User: How does a binder cover a greasy patch of β-sheet while also suiting the polar, often positively charged residues around it? That is the problem posed by this Nudix hydrolase domain-containing protein from the Parcubacteria group.

Target: MKNHNSMHKPAREFYQISLKMILKDSSGKILLMKAQEKDYYGGYYDLPGGRINVGEFTVPLTDILRREVREEIGDIQYELNPRPVAVARHMIPAHISSLKRDVPNLYLLYEAKYTGGEIKVSKEHTGYGWFDPQKEDVSKLLKSGNLEGLKMYLGGRMN

Starting minibinder: DDDDDDDSVLVITVGNKLYFYSAKTGELLMVFEMELLPGVQIGEVFPFADGNNILVVVLYHDLDKQTEFAALYEFELDDDDNVVFIDFN

Backbone model:
Amino acid sequence: MKNHNSMHKPAREFYQISLKMILKDSSGKILLMKAQEKDYYGGYYDLPGGRINVGEFTVPLTDILRREVREEIGDIQYELNPRPVAVARHMIPAHISSLKRDVPNLYLLYEAKYTGGEIKVSKEHTGYGWFDPQKEDVSKLLKSGNLEGLKMYLGGRMN
Amino acid sequence: DDDDDDDSVLVITVGNKLYFYSAKTGELLMVFEMELLPGVQIGEVFPFADGNNILVVVLYHDLDKQTEFAALYEFELDDDDNVVFIDFN
């Protein structure tokens, strides 16, 4: 495709949305939750957050993200940047998808500063930790859209 | 090379169109028309910088199903300060 300006394009891909939080402490470490071994992310960590529920059609995305975070790690205090800071993609293959087709997912990553409260990880995860992304090889901690999105965030402060 | 890093691009949404402006000069660089599907309304639009690429996430509201989904448009700021559409994912 050579003509890039004002050109009509063929069929488009549309994504379902996952909302994720890069929750940072005062030293710049990022909160990650340990996935259960039997889960898709088994052996890796996960970012707090999740998908939009049925019935949340008119709910602002940041309110949805706050609900997910409360459910997963408890009533903590943080300052949320309301504009997402990174985006990532992940295709769930048809043989894994409950829909029996490839399911494209788009991750929107938000930044937040942890200011207090006790982290209480839900039963969906086995634990949590604070990781320094400047000292850790994040590719050993995360995979799929979590990894792609975090890498964009860590590198996006410069071109 | 000689260009200043304040060559960022401002993206403004009006209806189903994206307007790309030079943040430095205010010059309009490109207008792109997003696809409108029957029964679907454009909600929020989030631009991101990724090197020389401009990524634009568009949230759509499916009015019939009362749900949201997203599309990703990719653009490039080339060496001549043109914004060029490169991909849709």
């Amino acid at each position: 495709m050579k003509n890039h300006n004002s050109m009509h394009k063929p069929a488009r891909e549309f994504y379902q949305i996952s909302l994720k939080m890069i929750l940072k402490d005062s030293s710049g470490k990022i909160l990650l939750m340990k996935a259960q071994e039997k889960d898709y992310y088994g052996g890796y960590y996960d970012l707090p957050g999740g998908r939009i529920n049925v019935g949340e059609f008119t709910v602002p995305l940041t309110d949805i993200l706050r609900r997910e975070v409360r459910e997963e790690i408890g009533d903590i205090q943080y300052e949320l940047n309301p504009r997402p800071v990174a985006v990532a993609r992940h295709m769930i293959p048809a043989h894994i998808s409950s829909l029996k087709r490839d399911v494209p997912n788009l991750y929107l990553l938000y930044e937040a500063k942890y200011t207090g409260g006790e982290i209480k990880v839900s039963k969906e995860h086995t634990g949590y930790g604070w990781f320094d992304p400047q000292k850790e090889d994040v590719s050993k901690l995360l995979k799929s859209g979590n990894l792609e999105g975090l890498k964009m965030y860590l590198g996006g402060r410069m071109n | 090379d000689d260009d200043d890093d304040d060559d960022s691009v401002l993206v403004i949404t009006v209806g189903n169109k994206l307007y790309f402006y030079s943040a430095k000069t205010g010059e309009l660089l490109m207008v792109f028309e997003m696809e409108l599907l029957p029964g679907v309304q454009i909600g929020e639009v989030f631009p991101f910088a990724d090197g020389n690429n401009i990524l634009v996430v568009v949230l759509y509201h499916d009015l019939d199903k009362q749900t949201e989904f997203a599309a990703l448009y990719e653009f490039e700021l080339d060496d001549d300060d043109n914004v060029v559409f490169i991909d849709f994912n």

Advisor: Every structure and outcome here is a computer model's prediction, not a measurement. The binder's F46, F48, V57 and L59 cover a hydrophobic surface that includes target I17, L61, V87 and L108. Binder A70 pairs its backbone with that of target Y15, while binder E35, E74 and D87 form salt bridges with target R12, R89 and K9, respectively.

User: What happens with F48M and N89V in the binder?

Advisor: This mutant is a poorer predicted binder than the start. F48, on strand 4, nestles among target P84 to V87, L108 and M152, and the terminal N89 hydrogen-bonds through its backbone to target Y15. The model cannot place the mutant reliably. Flexible methionine may replace the ring poorly, though either substitution could be responsible.

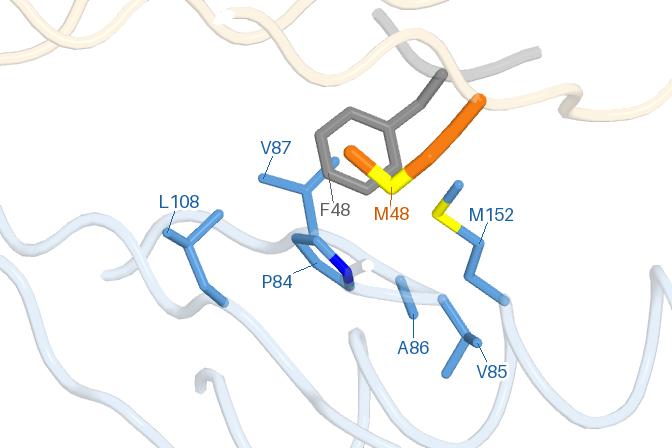
F48M near target V87, L108 and M152, with the old side chain gray, the new one orange and target residues blue. These views use one predicted model apiece and draw its polar contacts as dashes; only those that persist from model to model count as bonds in the text.

User: And F48N, A71W and N89S?

Advisor: Binding is less likely than for the start, by the model, and no dependable pose emerges. Polar asparagine probably suits the greasy patch badly, and tryptophan may crowd target F14, which A71 touches.

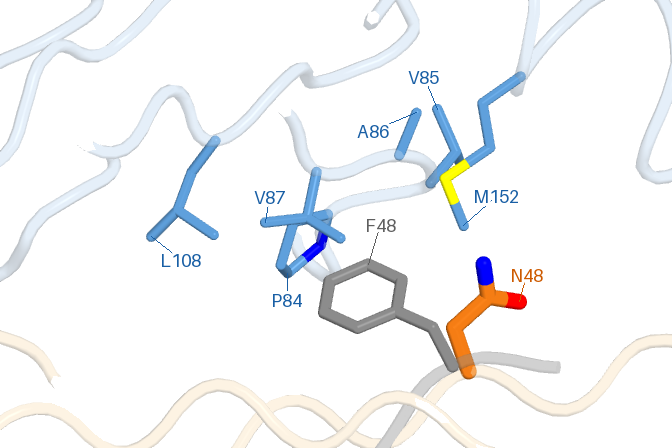
F48N laid onto the earlier design's pose, near target V87, L108 and M152.

User: What about T67E?

Advisor: It gives a better predicted binder and becomes the current lead. On strand 6, threonine and glutamate both merely graze target F57, so the contacts do not explain the gain.

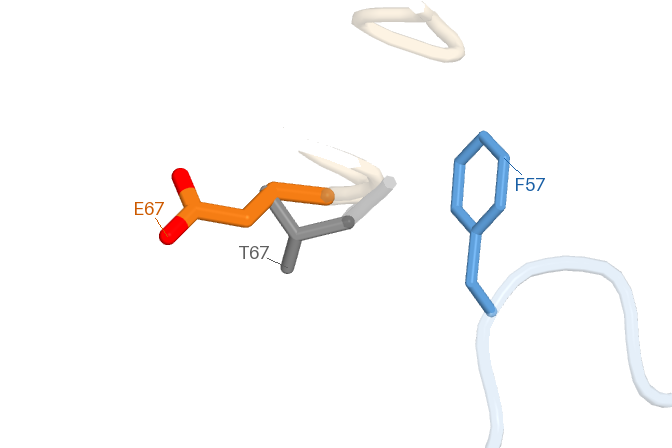
T67E beside target F57.

User: Suppose E35D, L59F and L63Q are added.

Advisor: The model rates this mutant far less likely to bind than the current lead. Beforehand, E35 pairs with target R12, L59 sits against target I17 and L61, and L63 touches target F57. The new arrangement is uncertain, but a shorter acid, a bulkier strand residue and a more polar loop could each hurt.

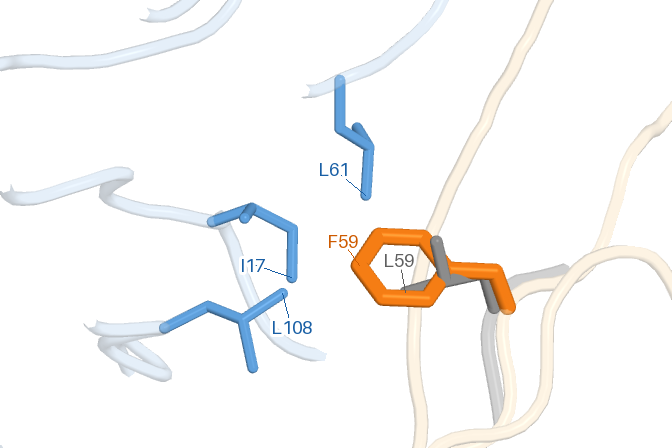
L59F among target I17, L61 and L108.

User: How do H61I and V84F fare?

Advisor: They make a poorer predicted binder. Isoleucine keeps histidine's contact from strand 5 to target F57, and binder position 84 has no lasting target contact either way. Histidine's flat ring may suit that neighbor better, or the added phenylalanine may disturb the binder's fold.

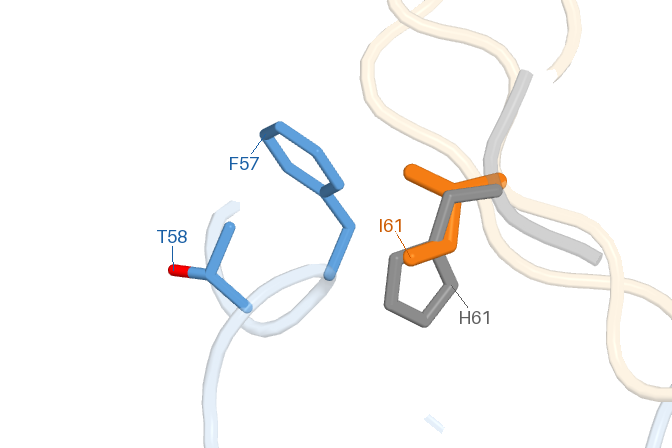
H61I beside target F57 and T58.

User: What do A70F and N89K do?

Advisor: Binding becomes much less likely, by the model, with no trustworthy pose. In the current lead, A70 tucks against target I17 and L106, where a ring may not fit. Binder N89 hydrogen-bonds to target R89, which could repel a lysine.

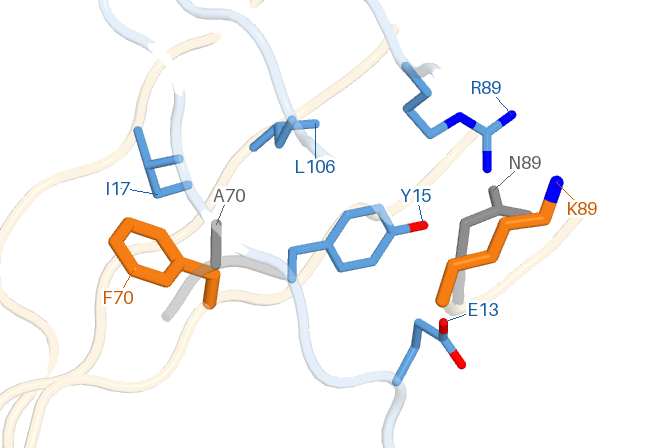
A70F and N89K with target Y15, I17, R89 and L106.

User: And H61I together with E74R?

Advisor: That is a far poorer predicted binder, and its placement is unresolved. Reversing the charge of E74 plausibly turns its salt bridge with target R89 into repulsion. Still, H61I also alters a contact with target F57, so the blame cannot be assigned cleanly.

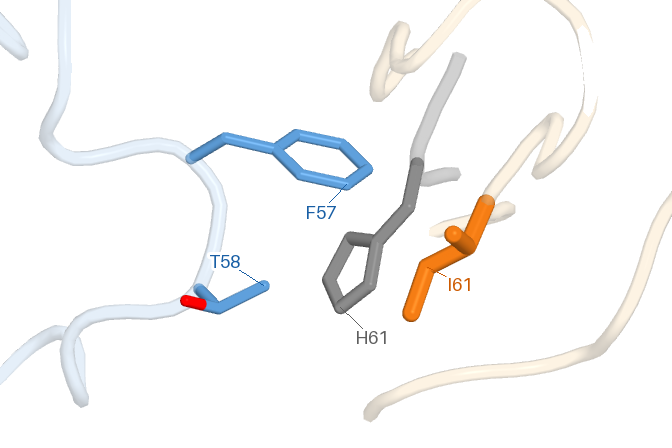
H61I with target F57 and T58.

User: What about E68L and A70G?

Advisor: This mutant is more likely to bind, by the model, and both substitutions join T67E in the current lead. On strand 6, E68 lies against target F57, whereas leucine meets target I52, a natural hydrophobic partner. Glycine gives up alanine's packing against target I17 and L106 but keeps the backbone bond to target Y15. Elsewhere, binder D50 gains contact with target M152, and binder E35 loses its packing against target R12. Neither substitution can be credited alone.

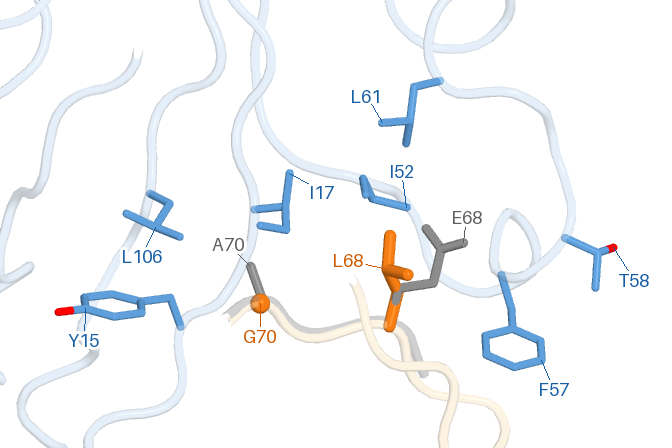
A70G and E68L with target Y15, I17, I52 and F57.

User: Does D81G change anything?

Advisor: Predicted binding is about the same, so the current lead stays. Neither residue at this strand 7 position steadily engages the target.

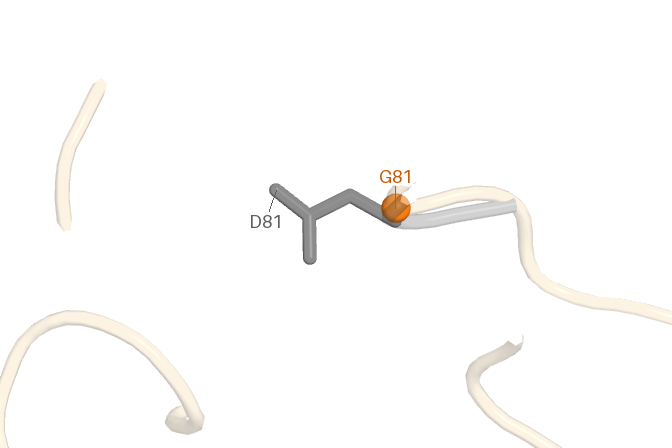
D81G, with no target residue close enough to draw.

User: How about Q66E and F88L?

Advisor: The model finds binding about equally likely. Glutamate touches target F57 as glutamine does, while leucine in the terminal loop loses the ring's contacts with target R12 and F14. The pose shifts, bringing binder N89 onto target R89 and parting binder V57 from target L106, so gains may offset losses.

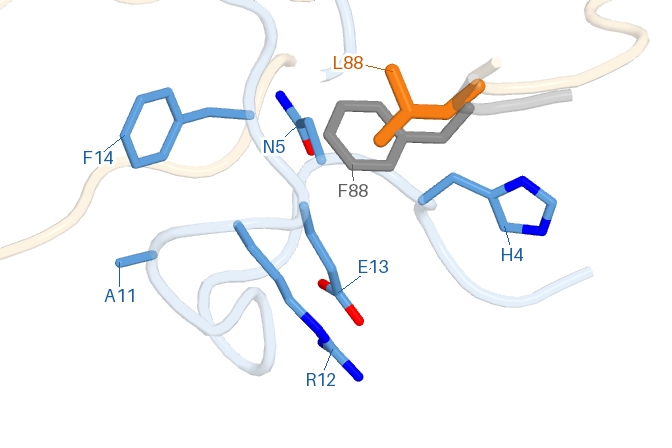
F88L near target R12 and F14.

User: And F88L with E35F and E44R?

Advisor: This is neither a better nor a poorer predicted binder. Binder position 35 stays disengaged, and arginine drops E44's faint touch on target L61. The F88 contacts vanish, as does that of binder D50 with target M152, suggesting that they are dispensable.

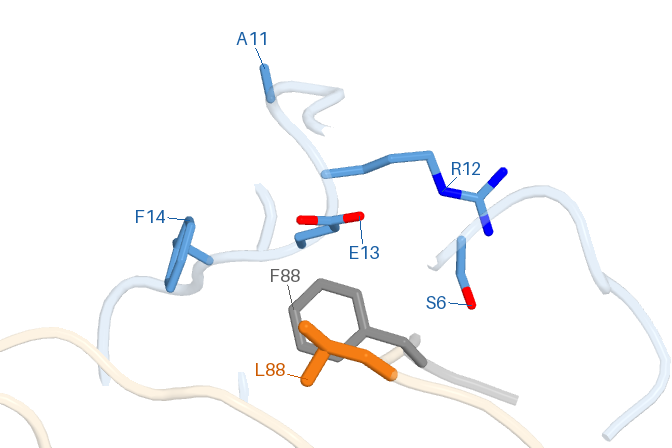
F88L near target A11, R12 and F14.

User: What comes of E35D, Y60L and E67W?

Advisor: The mutant is less likely to bind, by the model. Aspartate finds no stable partner, and tryptophan only brushes target F57, as glutamate does. Leucine keeps Y60's contact with target F14, but binder A71 and F88 lose theirs. Looser packing around that ring may be the cost.

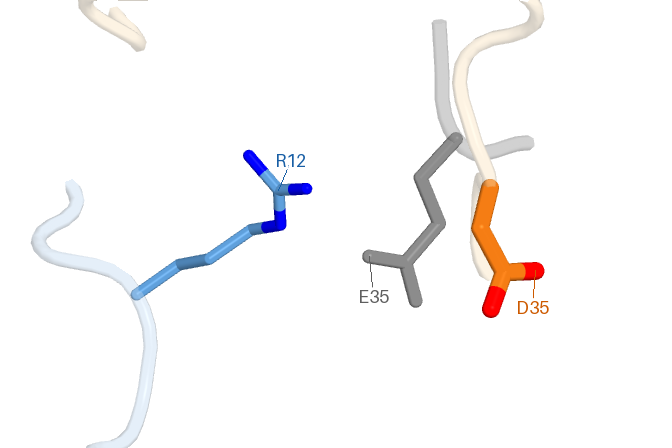
E35D near target R12.

User: What does L55F do alone?

Advisor: It yields a poorer predicted binder. On strand 5, leucine skims target V87 and M152, while phenylalanine settles against just the methionine. Binder E74 also regains its salt bridge with target R89, so added contacts need not help. The ring may be too bulky here.

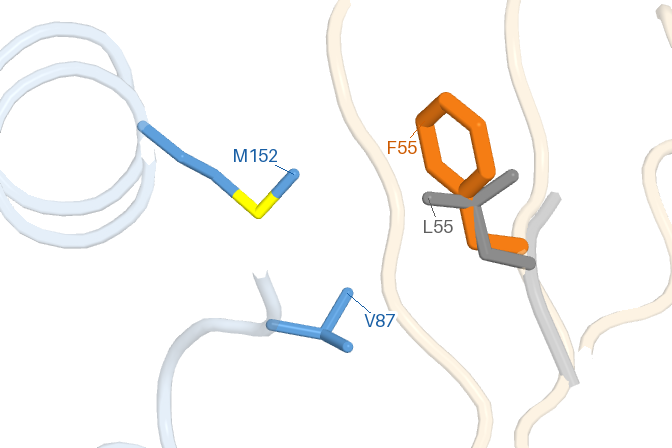
L55F beside target V87 and M152.

User: What about D4I, E35D and Q66E?

Advisor: Together they make a better predicted binder, and all three enter the current lead. Unlike the disengaged glutamate, D35 in its loop hydrogen-bonds to target H8 and the backbone of target A11, and rests against target P10. Binder L28, M30 and V31 pick up target H4, M7 and S6, although binder F88 leaves target F14 and binder N89 loses its bond to target Y15. Binder position 4 remains free, and position 66 stays on target F57.

Engaging the target's N-terminal loop may explain the gain, but E35D shows no such bonds in the earlier mutants, so it cannot take sole credit.

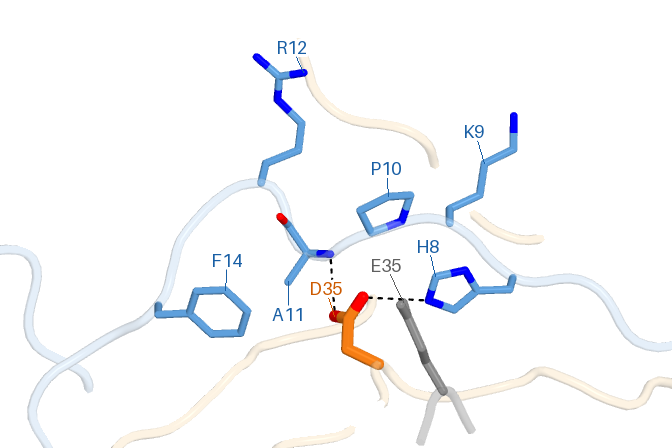
E35D with target H8, P10 and A11.

User: And M30L, L63Y and F88L?

Advisor: The predicted likelihood of binding holds level, and the current lead stands. L30 loses methionine's contact with target M7, and its neighbors let go of target H4 and S6. L88 trades a backbone bond to target R12 for a glancing touch on target R89. Y63 keeps target F57 and adds target T58, perhaps compensating.

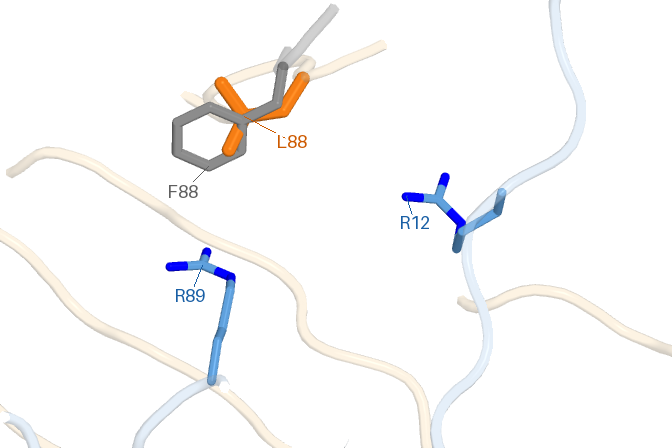
F88L with target R12 and R89.

User: How does L55Y fare?

Advisor: By the model, it is less likely to bind. Leucine here contacts target V87 and M152, but tyrosine keeps only the latter. Binder D35 gains a salt bridge with target R12, while binder L28, M30 and V31 lose their packing against the target's N-terminal loop. As with L55F, a ring seems to fit poorly.

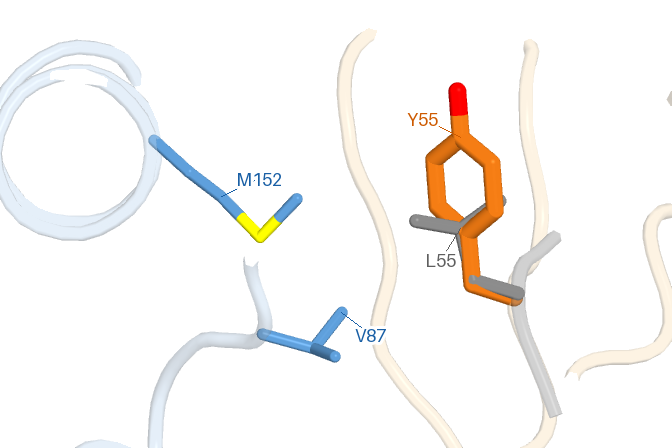
L55Y beside target V87 and M152.

User: Which design is best overall?

Advisor: The current lead, carrying D4I, E35D, Q66E, T67E, E68L and A70G, is a far better predicted binder than the start, with a confidently modelled interface.

Its sequence: DDDIDDDSVLVITVGNKLYFYSAKTGELLMVFEMDLLPGVQIGEVFPFADGNNILVVVLYHDLDKEELFGALYEFELDDDDNVVFIDFN

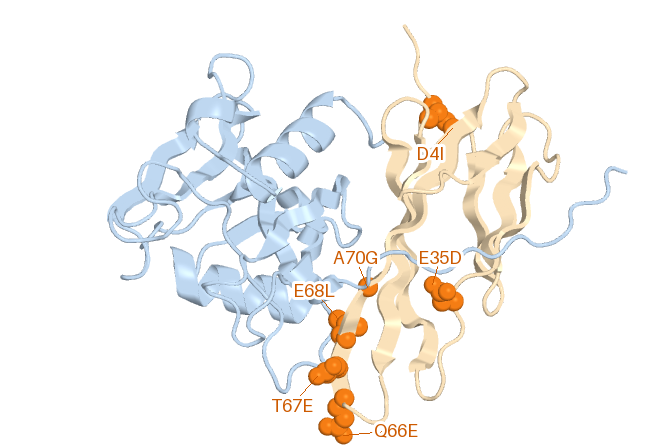
The final complex, with the target pale blue, the binder pale orange and side chains that differ from the start as orange spheres.

User: So what does this target want from a binder?

Advisor: The predictions favor a hydrophobic face over the target's sheet, with aromatic F46 and F48 beside aliphatic L55, V57 and L59. They favor a small residue at binder position 70, backbone-paired with target Y15, alongside leucine at 68 against target I52. At the rim, the preferred design keeps Y60 on target F14, H61 on target F57 and acidic E74 opposite target R89, while strand 3 and the short, polar D35 hold the target's N-terminal loop. Glutamate at binder position 67 is also favored, for unclear reasons.

The clearest thing to avoid is an aromatic ring at binder position 55. Replacing F48, enlarging positions 59 or 70, and putting positive charge near target R89 also look unfavorable, though those predictions rest on combined substitutions.